A phenylalanine in the short loop between two β-strands was the most distinctive residue of this binding site, with nonpolar side chains and several lysines nearby. The site belonged to a TF-B3 domain-containing protein from Salicaceae, possibly represented here by a single domain, and the binder was a 72-residue minibinder. All the structures and outcomes described came from a computational model rather than from measurement, and real binding may differ.

Target sequence: MEVLMEKKLSQTDIEYRLAFPTSSLRAFPMPEGETAVYFEATDTLENEWNFRLSIRGENDRYTKPVITGDWLQFVRDKGLKVGDKIFLTREEGVNGVRYSIRAERKIFKVWANVQ

Starting binder sequence: EREIEIDGDVRVRITWRNGVVTARFNWGNLLVEVRQSFVNMSEEEAIREVEKFLRGVIRELREEEEEEKALQ

Folding the sequences together gives this model.
């Protein structure tokens, strides 16, 4: 199991799109010339979400990956807030690659799972 | 596995394994899990310490709910 992303959500993540770390793009090999890939992720209640990972250039030398697709619907469904932590994981199994998504909310000294 | 009840309404599932207490309870759509390790302490003493901690967590959860209602 590989953790592709572990981050606290910003206001921009809640309102527009989820920023995705460039270092984790290796887990989503894109065919040459493609700027987006769709993948399904399963949440802790076994619901499936169809996310879109795309590369968005903000300068001449770099692309900045973002996740869209079902992302804002996921935010609304789970009631996610600024500061909640998101985990996106990848697992290679006998039937291919599987992606999972989950969220945690900090309650003082404890991180609770948002289901 | 055992179960305790806090404040008459919060049911907490507790396990004790190899000096580690794991406690779980639900709060709305949150699943709260606490895991703490204890050295040279009986099961009963360790569970009592975790219960004290959980009473603090629950108090904070209730205070947050009251604050959110006040902002509506």
């Amino acid at each position: 199991m590989e953790v592709l992303m572990e981050k606290k959500l910003s206001q921009t993540d809640i309102e527009y799109r989820l920023a995705f770390p460039t270092s984790s793009l290796r887990a989503f090999p894109m065919p040459e010339g493609e700027t987006a890939v769709y993948f399904e992720a399963t949440d802790t209640l076994e619901n499936e979400w169809n996310f879109r990972l795309s590369i968005r250039g903000e300068n001449d030398r770099y692309t900045k990956p973002v996740i869209t697709g079902d992302w804002l619907q996921f935010v609304r469904d789970k009631g996610l807030k600024v500061g909640d932590k998101i985990f996106l994981t990848r697992e290679e199994g006998v039937n291919g690659v599987r992606y999972s998504i989950r969220a945690e909310r900090k309650i003082f000294k404890v991180w609770a799972n948002v289901q | 596995e055992r179960e305790i009840e806090i404040d008459g309404d919060v049911r907490v599932r507790i396990t004790w394994r190899n000096g580690v207490v794991t406690a779980r309870f639900n709060w709305g759509n949150l699943l709260v899990e606490v895991r703490q390790s204890f050295v040279n302490m009986s099961e009963e003493e360790a569970i009592r310490e975790v219960e004290k901690f959980l009473r603090g967590v629950i108090r904070e959860l209730r205070e947050e709910e009251e604050e959110e209602k006040a902002l509506q």

The starting binder met the target mainly through its fourth strand, which carried Leu30, Leu31, Val32 and Val34, and a helix, which carried Phe53, Glu60, Leu61 and Glu68. Its Asn29 lay in the loop just before that strand.

The first design combined two edits in the binder's helix, Phe53→Trp and Glu60→Leu. Phe53 had rested against the target's Lys109 and Val110, and Glu60 against the target's loop phenylalanine, Phe108. Together the edits were predicted to diminish binding. The variant could not be placed reliably on the target, and the effect of the larger ring could not be separated from that of the lost charge. Neither edit was kept.

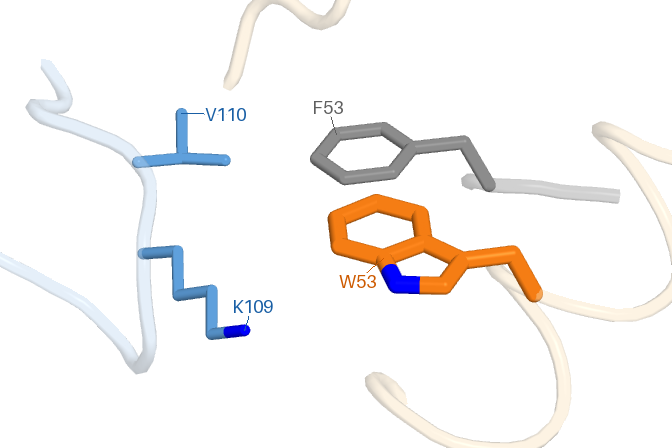
Binder edit Phe53→Trp is shown with the old side chain in gray, the new one in orange, and target Lys109 and Val110 in blue. In every panel, a dashed line is a polar contact in that particular model; a bond that most other predictions lack is treated as absent in the text.

Leu30→Gln altered a binder strand residue that had touched the target's Ile107 and Val114. The result was a large predicted loss relative to the starting design, with no dependable model of the complex. Glutamine is close to leucine in size, but its polar amide probably suited these hydrocarbon neighbors poorly.

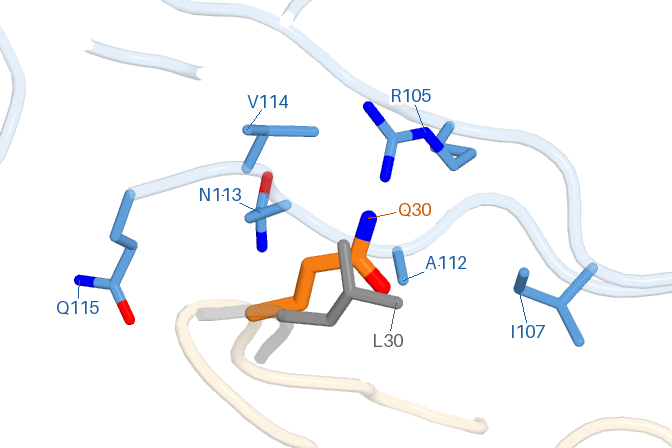
Leu30→Gln is overlaid on the earlier design's pose, near target Arg105, Ile107, Val114 and Gln115.

Leu30→Lys put a positive charge in place of the same leucine, beside target Ile107 and Val114. This design was expected to be a weaker binder than the start, and its position on the target was uncertain. A charge is costly to shield from water, though lysine's long hydrocarbon stem may explain why it fared less badly than glutamine.

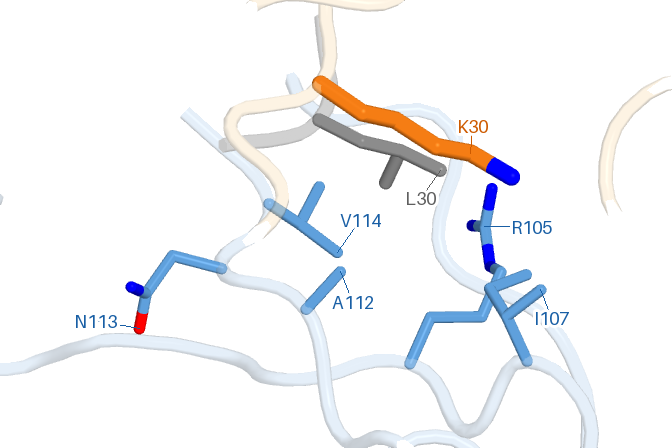
Leu30→Lys is overlaid on the earlier design's pose, near target Arg105, Ile107 and Val114.

With Leu30→Val, the side chain that had met target Ile107 and Val114 stayed nonpolar but lost a carbon. The edit was predicted to impair binding severely. No trustworthy arrangement of the two chains emerged, but a plausible reading was that the position needed reach as well as nonpolar character. The starting sequence remained the best design so far.

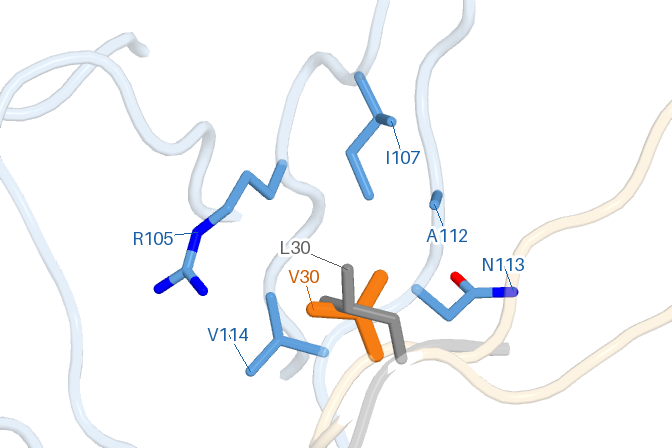
Leu30→Val appears with target Arg105, Ile107 and Ala112 through Val114.

Leu30→Ile kept the size of the residue facing target Ile107 and Val114 while moving its branch point toward the backbone. This was predicted to boost binding, and the variant became the best design so far. Ile30 touched only Val114, while Val57 in the binder's helix picked up target Ile107 and binder Val32 drew back from target Ala112. Isoleucine's shape may have let strand and helix settle more favorably. Branching alone was an unlikely explanation, since valine branches at the same place.

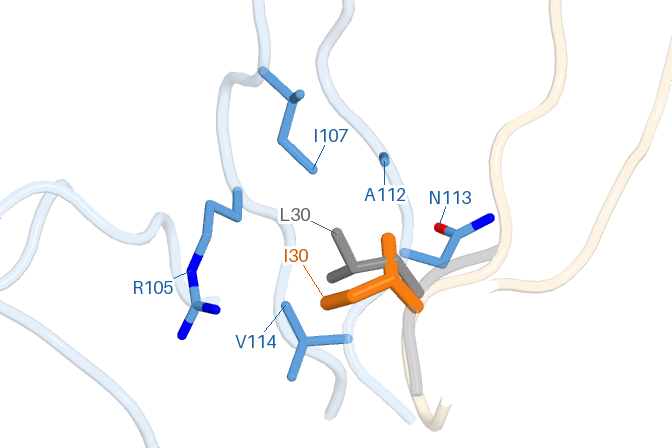
Leu30→Ile is drawn beside target Arg105, Ile107 and Ala112 through Val114.

The next design added Leu31→Phe in the strand and Glu67→Ala in the helix. Leu31 had made a backbone hydrogen bond with the target's Asn113 and leaned on its Gln115, whereas Glu67 had no lasting contact with the target. The pair brought a predicted gain, and both edits joined Ile30 in the best design so far. Phe31 preserved the backbone bond and now lay against Asn113, while Ala67 made no steady contact. The flat ring may have covered the target's strand well, and alanine generally favors helices, so neither edit could be credited alone.

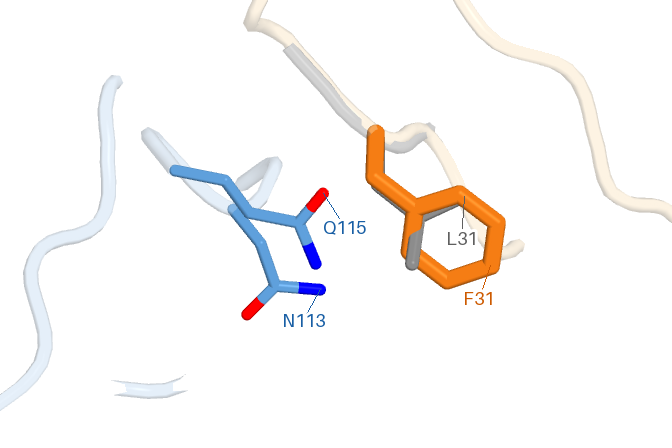
Leu31→Phe is shown next to target Asn113 and Gln115.

Glu60→Leu was then made by itself. In the best design so far, this helix glutamate lay against target Ile107 and Phe108 and formed a hydrogen bond to the backbone of Phe108. Its replacement was predicted to be very damaging, and the binder no longer had a well-defined placement. Leucine offers nonpolar surface but cannot make a side-chain hydrogen bond, which suggested that the polar tip of Glu60 mattered.

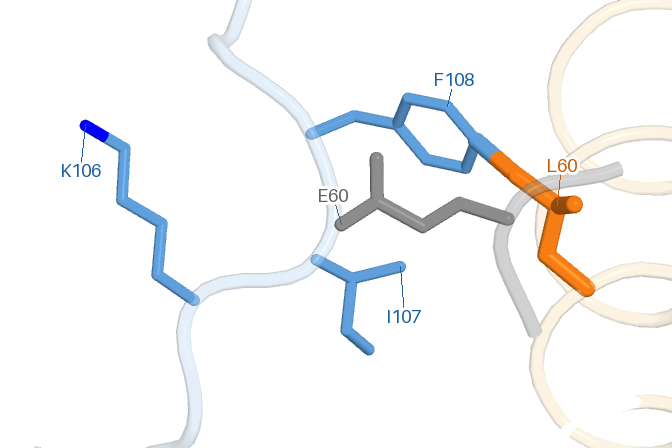
Glu60→Leu appears alongside target Lys106, Ile107 and Phe108.

In the binder's strand, Val34→Glu replaced a residue that had sat against target Val110. A predicted loss followed, and the valine was retained. Glu34 only grazed Val110, probably because a carboxylate is better accommodated in water than against a small hydrocarbon side chain.

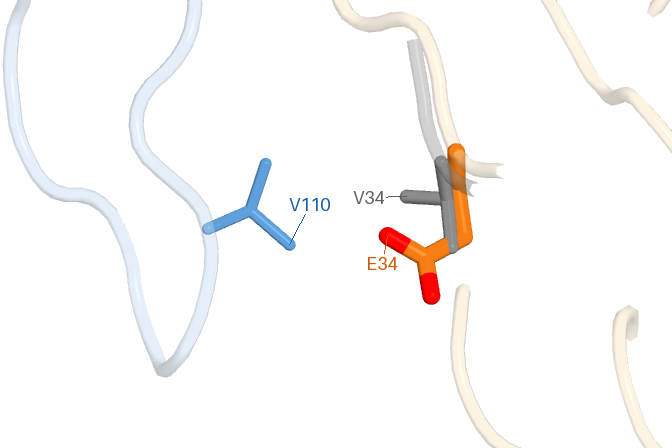
Val34→Glu is drawn with target Val110.

Asn29→Met changed the binder loop residue that had hydrogen-bonded to the backbone of target Lys78 and paired, backbone to backbone, with target Gln115. The variant was expected to be a much weaker binder than the best design so far. Met29 held the bond to Gln115 and still touched Lys78, but the hydrogen bond to Lys78 was gone. Simple contact apparently could not replace the bond made by asparagine's amide.

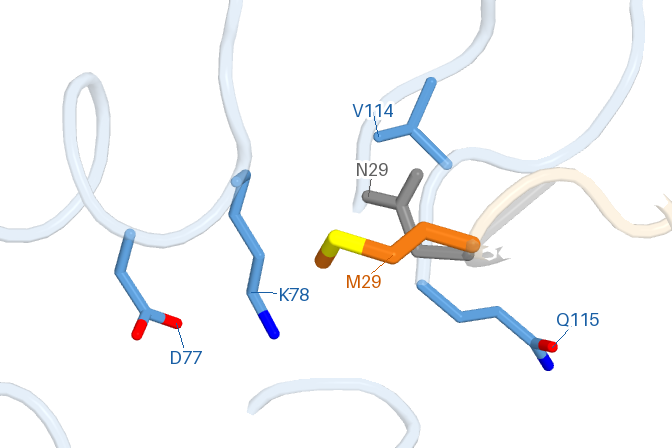
Asn29→Met is shown among target Asp77, Lys78, Val114 and Gln115.

Another design paired Asn29→Thr with Phe31→Ser. Asn29 had linked the binder's loop to target Lys78 and Gln115, and Phe31 had both bonded to and covered target Asn113. These edits were predicted to diminish binding sharply, leaving no reliable picture of the interface. Threonine may have been too short to reach the Lys78 backbone, and serine offered little of the ring's surface, but either edit could have dominated.

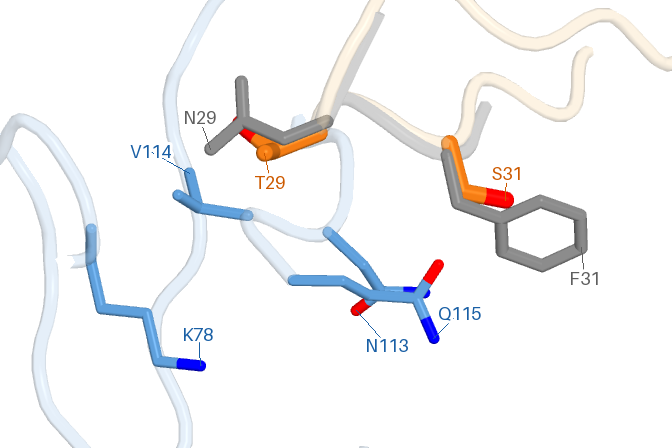
Asn29→Thr and Phe31→Ser appear with target Lys78, Asn113, Val114 and Gln115.

Phe53→Trp was next tried alone in the best design so far, where the helix phenylalanine touched target Phe108, Lys109 and Val110. The predicted loss was large. Although the complex was too uncertain to show new contacts, tryptophan's double ring was plausibly too bulky for the space against the target's loop.

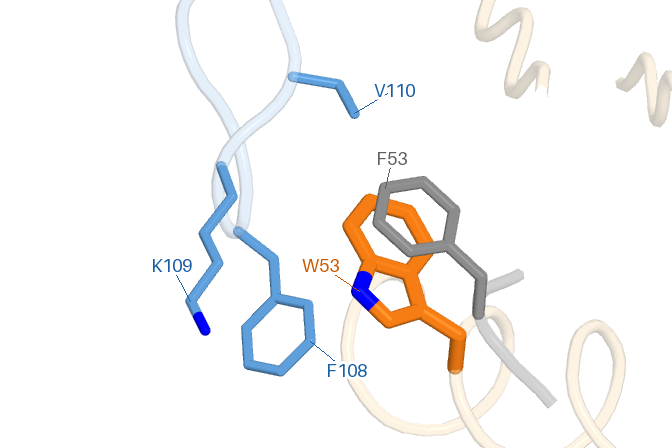
Phe53→Trp is drawn against target Phe108, Lys109 and Val110.

Val32→Glu changed a binder strand residue that had only brushed target Val110 and Ala112. It was predicted to impair binding greatly, and the model found no convincing way to seat the binder. Light contact did not mean that the position was free to vary. A charge there may have been trapped among nonpolar groups, or may have disturbed the binder's own strand.

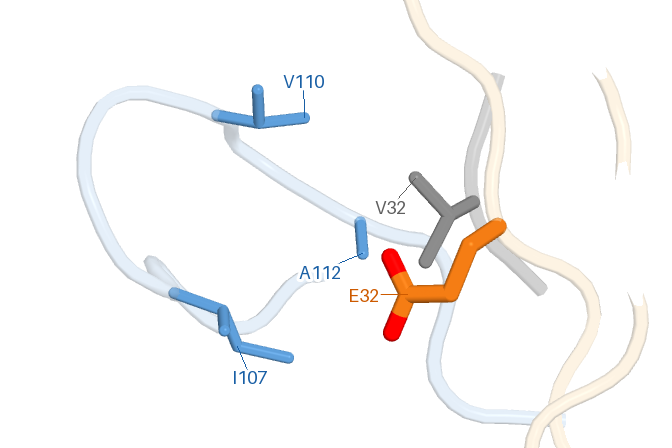
Val32→Glu is superimposed on the earlier design's pose, beside target Ile107, Val110 and Ala112.

Glu60→Met and Glu68→Tyr together removed two acidic side chains from the helix. Glu60 had touched target Ile107 and Phe108 and bonded to the latter's backbone, while Glu68 had formed a salt bridge with target Lys81. The combination was predicted to be highly damaging, and its contacts could not be read with confidence. Methionine was unlikely to reproduce the hydrogen bond, and tyrosine lacked the charge for the salt bridge, though the share of each in the loss was unknown.

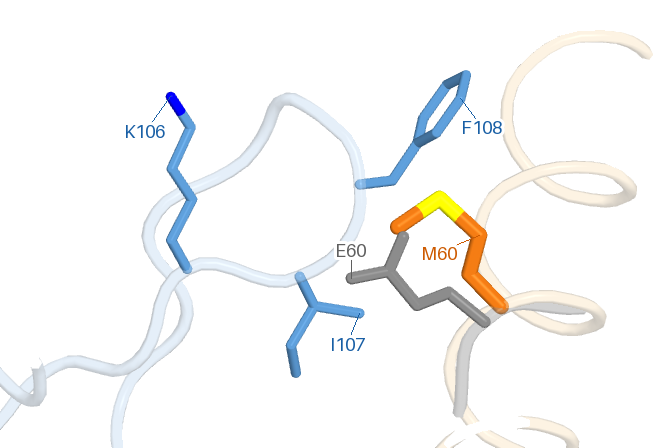
Glu60→Met is superimposed on the earlier design's pose, beside target Lys106, Ile107 and Phe108.

Ile30→Val trimmed one carbon from the binder strand residue that touched target Val114. Compared with the best design so far, this was expected to be a far weaker binder, and it had no settled position on the target. Valine had now fallen short of both leucine and isoleucine, supporting the inference that it was too small to fill this space.

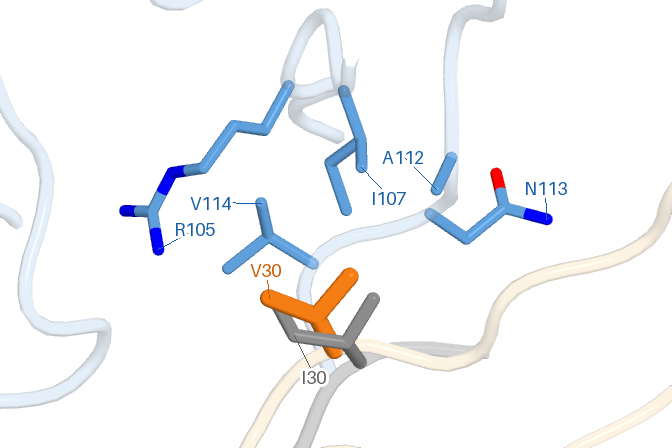
Ile30→Val is shown near target Arg105, Ile107 and Ala112 through Val114.

Gly19→Arg came together with Ile30→Leu. Gly19 sat in a binder loop with no consistent target contact, and Ile30 rested on target Val114. A large predicted loss resulted, so both edits were dropped. Leu30 again touched target Ile107 and Val114, Arg19 found no steady partner, and binder Glu60 lost its hydrogen bond to the Phe108 backbone. This fitted the earlier preference for isoleucine, but replacing a flexible glycine might also have strained the loop.

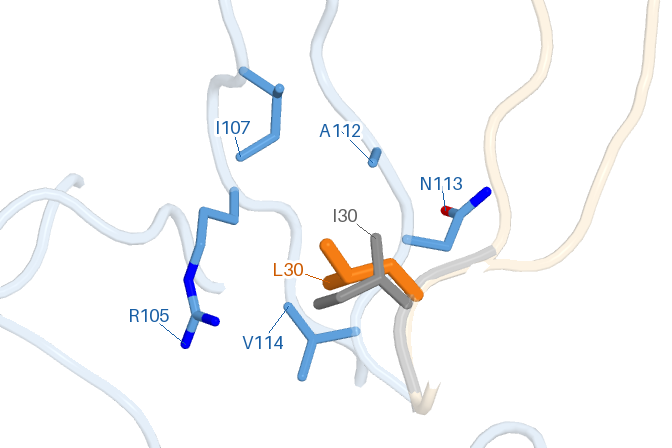
Ile30→Leu appears with target Arg105, Ile107 and Ala112 through Val114.

Phe53→Leu exchanged the helix ring that lay against target Phe108, Lys109 and Val110 for a smaller, branched side chain. The edit was predicted to improve binding and was carried forward. Leu53 kept the same partners, while binder Val57 gained contact with target Val110 and the backbone of binder Phe31 made a further hydrogen bond to target Asn113. Less bulk may have allowed a snugger fit, consistent with the opposite result for tryptophan.

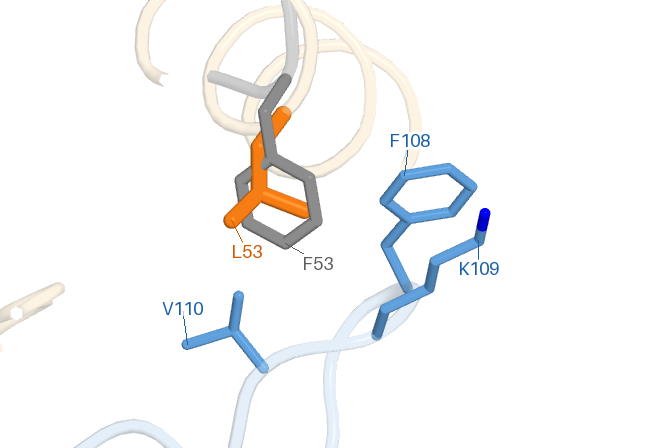
Phe53→Leu is drawn beside target Phe108, Lys109 and Val110.

That design was the best overall. It carried Leu30→Ile, Leu31→Phe, Phe53→Leu and Glu67→Ala, had a confidently modelled interface, and was expected to be a much stronger binder than the start.

Final binder sequence: EREIEIDGDVRVRITWRNGVVTARFNWGNIFVEVRQSFVNMSEEEAIREVEKLLRGVIRELREEEEAEKALQ

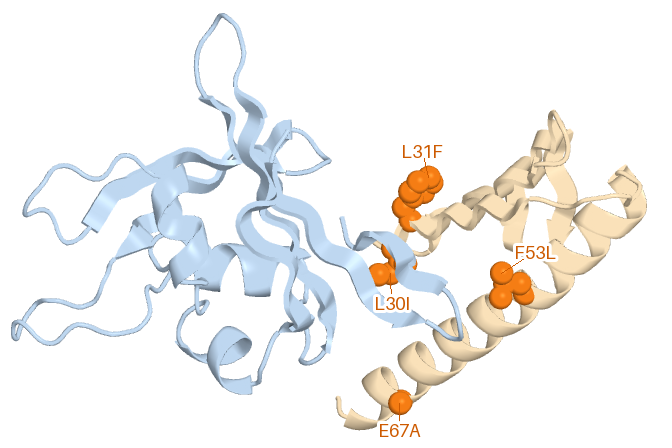
The whole final complex is shown with the target in pale blue, the binder in pale orange, and the side chains that differ from the start as orange spheres.

The predictions favored a binder that paired its backbone with the target's Asn113 and Gln115 and laid well-sized nonpolar side chains over the surface from Ile107 to Val114. On the binder's strand, position 30 did best with isoleucine against target Val114, and the valines at 32 and 34 suited target Ala112 and Val110. Phenylalanine at 31 covered target Asn113 and Gln115, although its predicted benefit was seen only together with Ala67. On the helix, leucine was preferred at 53, with Val57 and Leu61 completing the nonpolar face.

Around that face, the predictions favored keeping the binder's polar anchors: Asn29 for the backbone of target Lys78, and Glu60 for the backbone of target Phe108. Binder Glu64 and Glu68 formed salt bridges with target Lys81, though neither was tested alone. The choices to avoid, by these predictions, were a polar, charged or undersized residue at 30, a glutamate at 32 or 34, tryptophan at 53, and a nonpolar replacement for the hydrogen-bonding side chains at 29 and 60.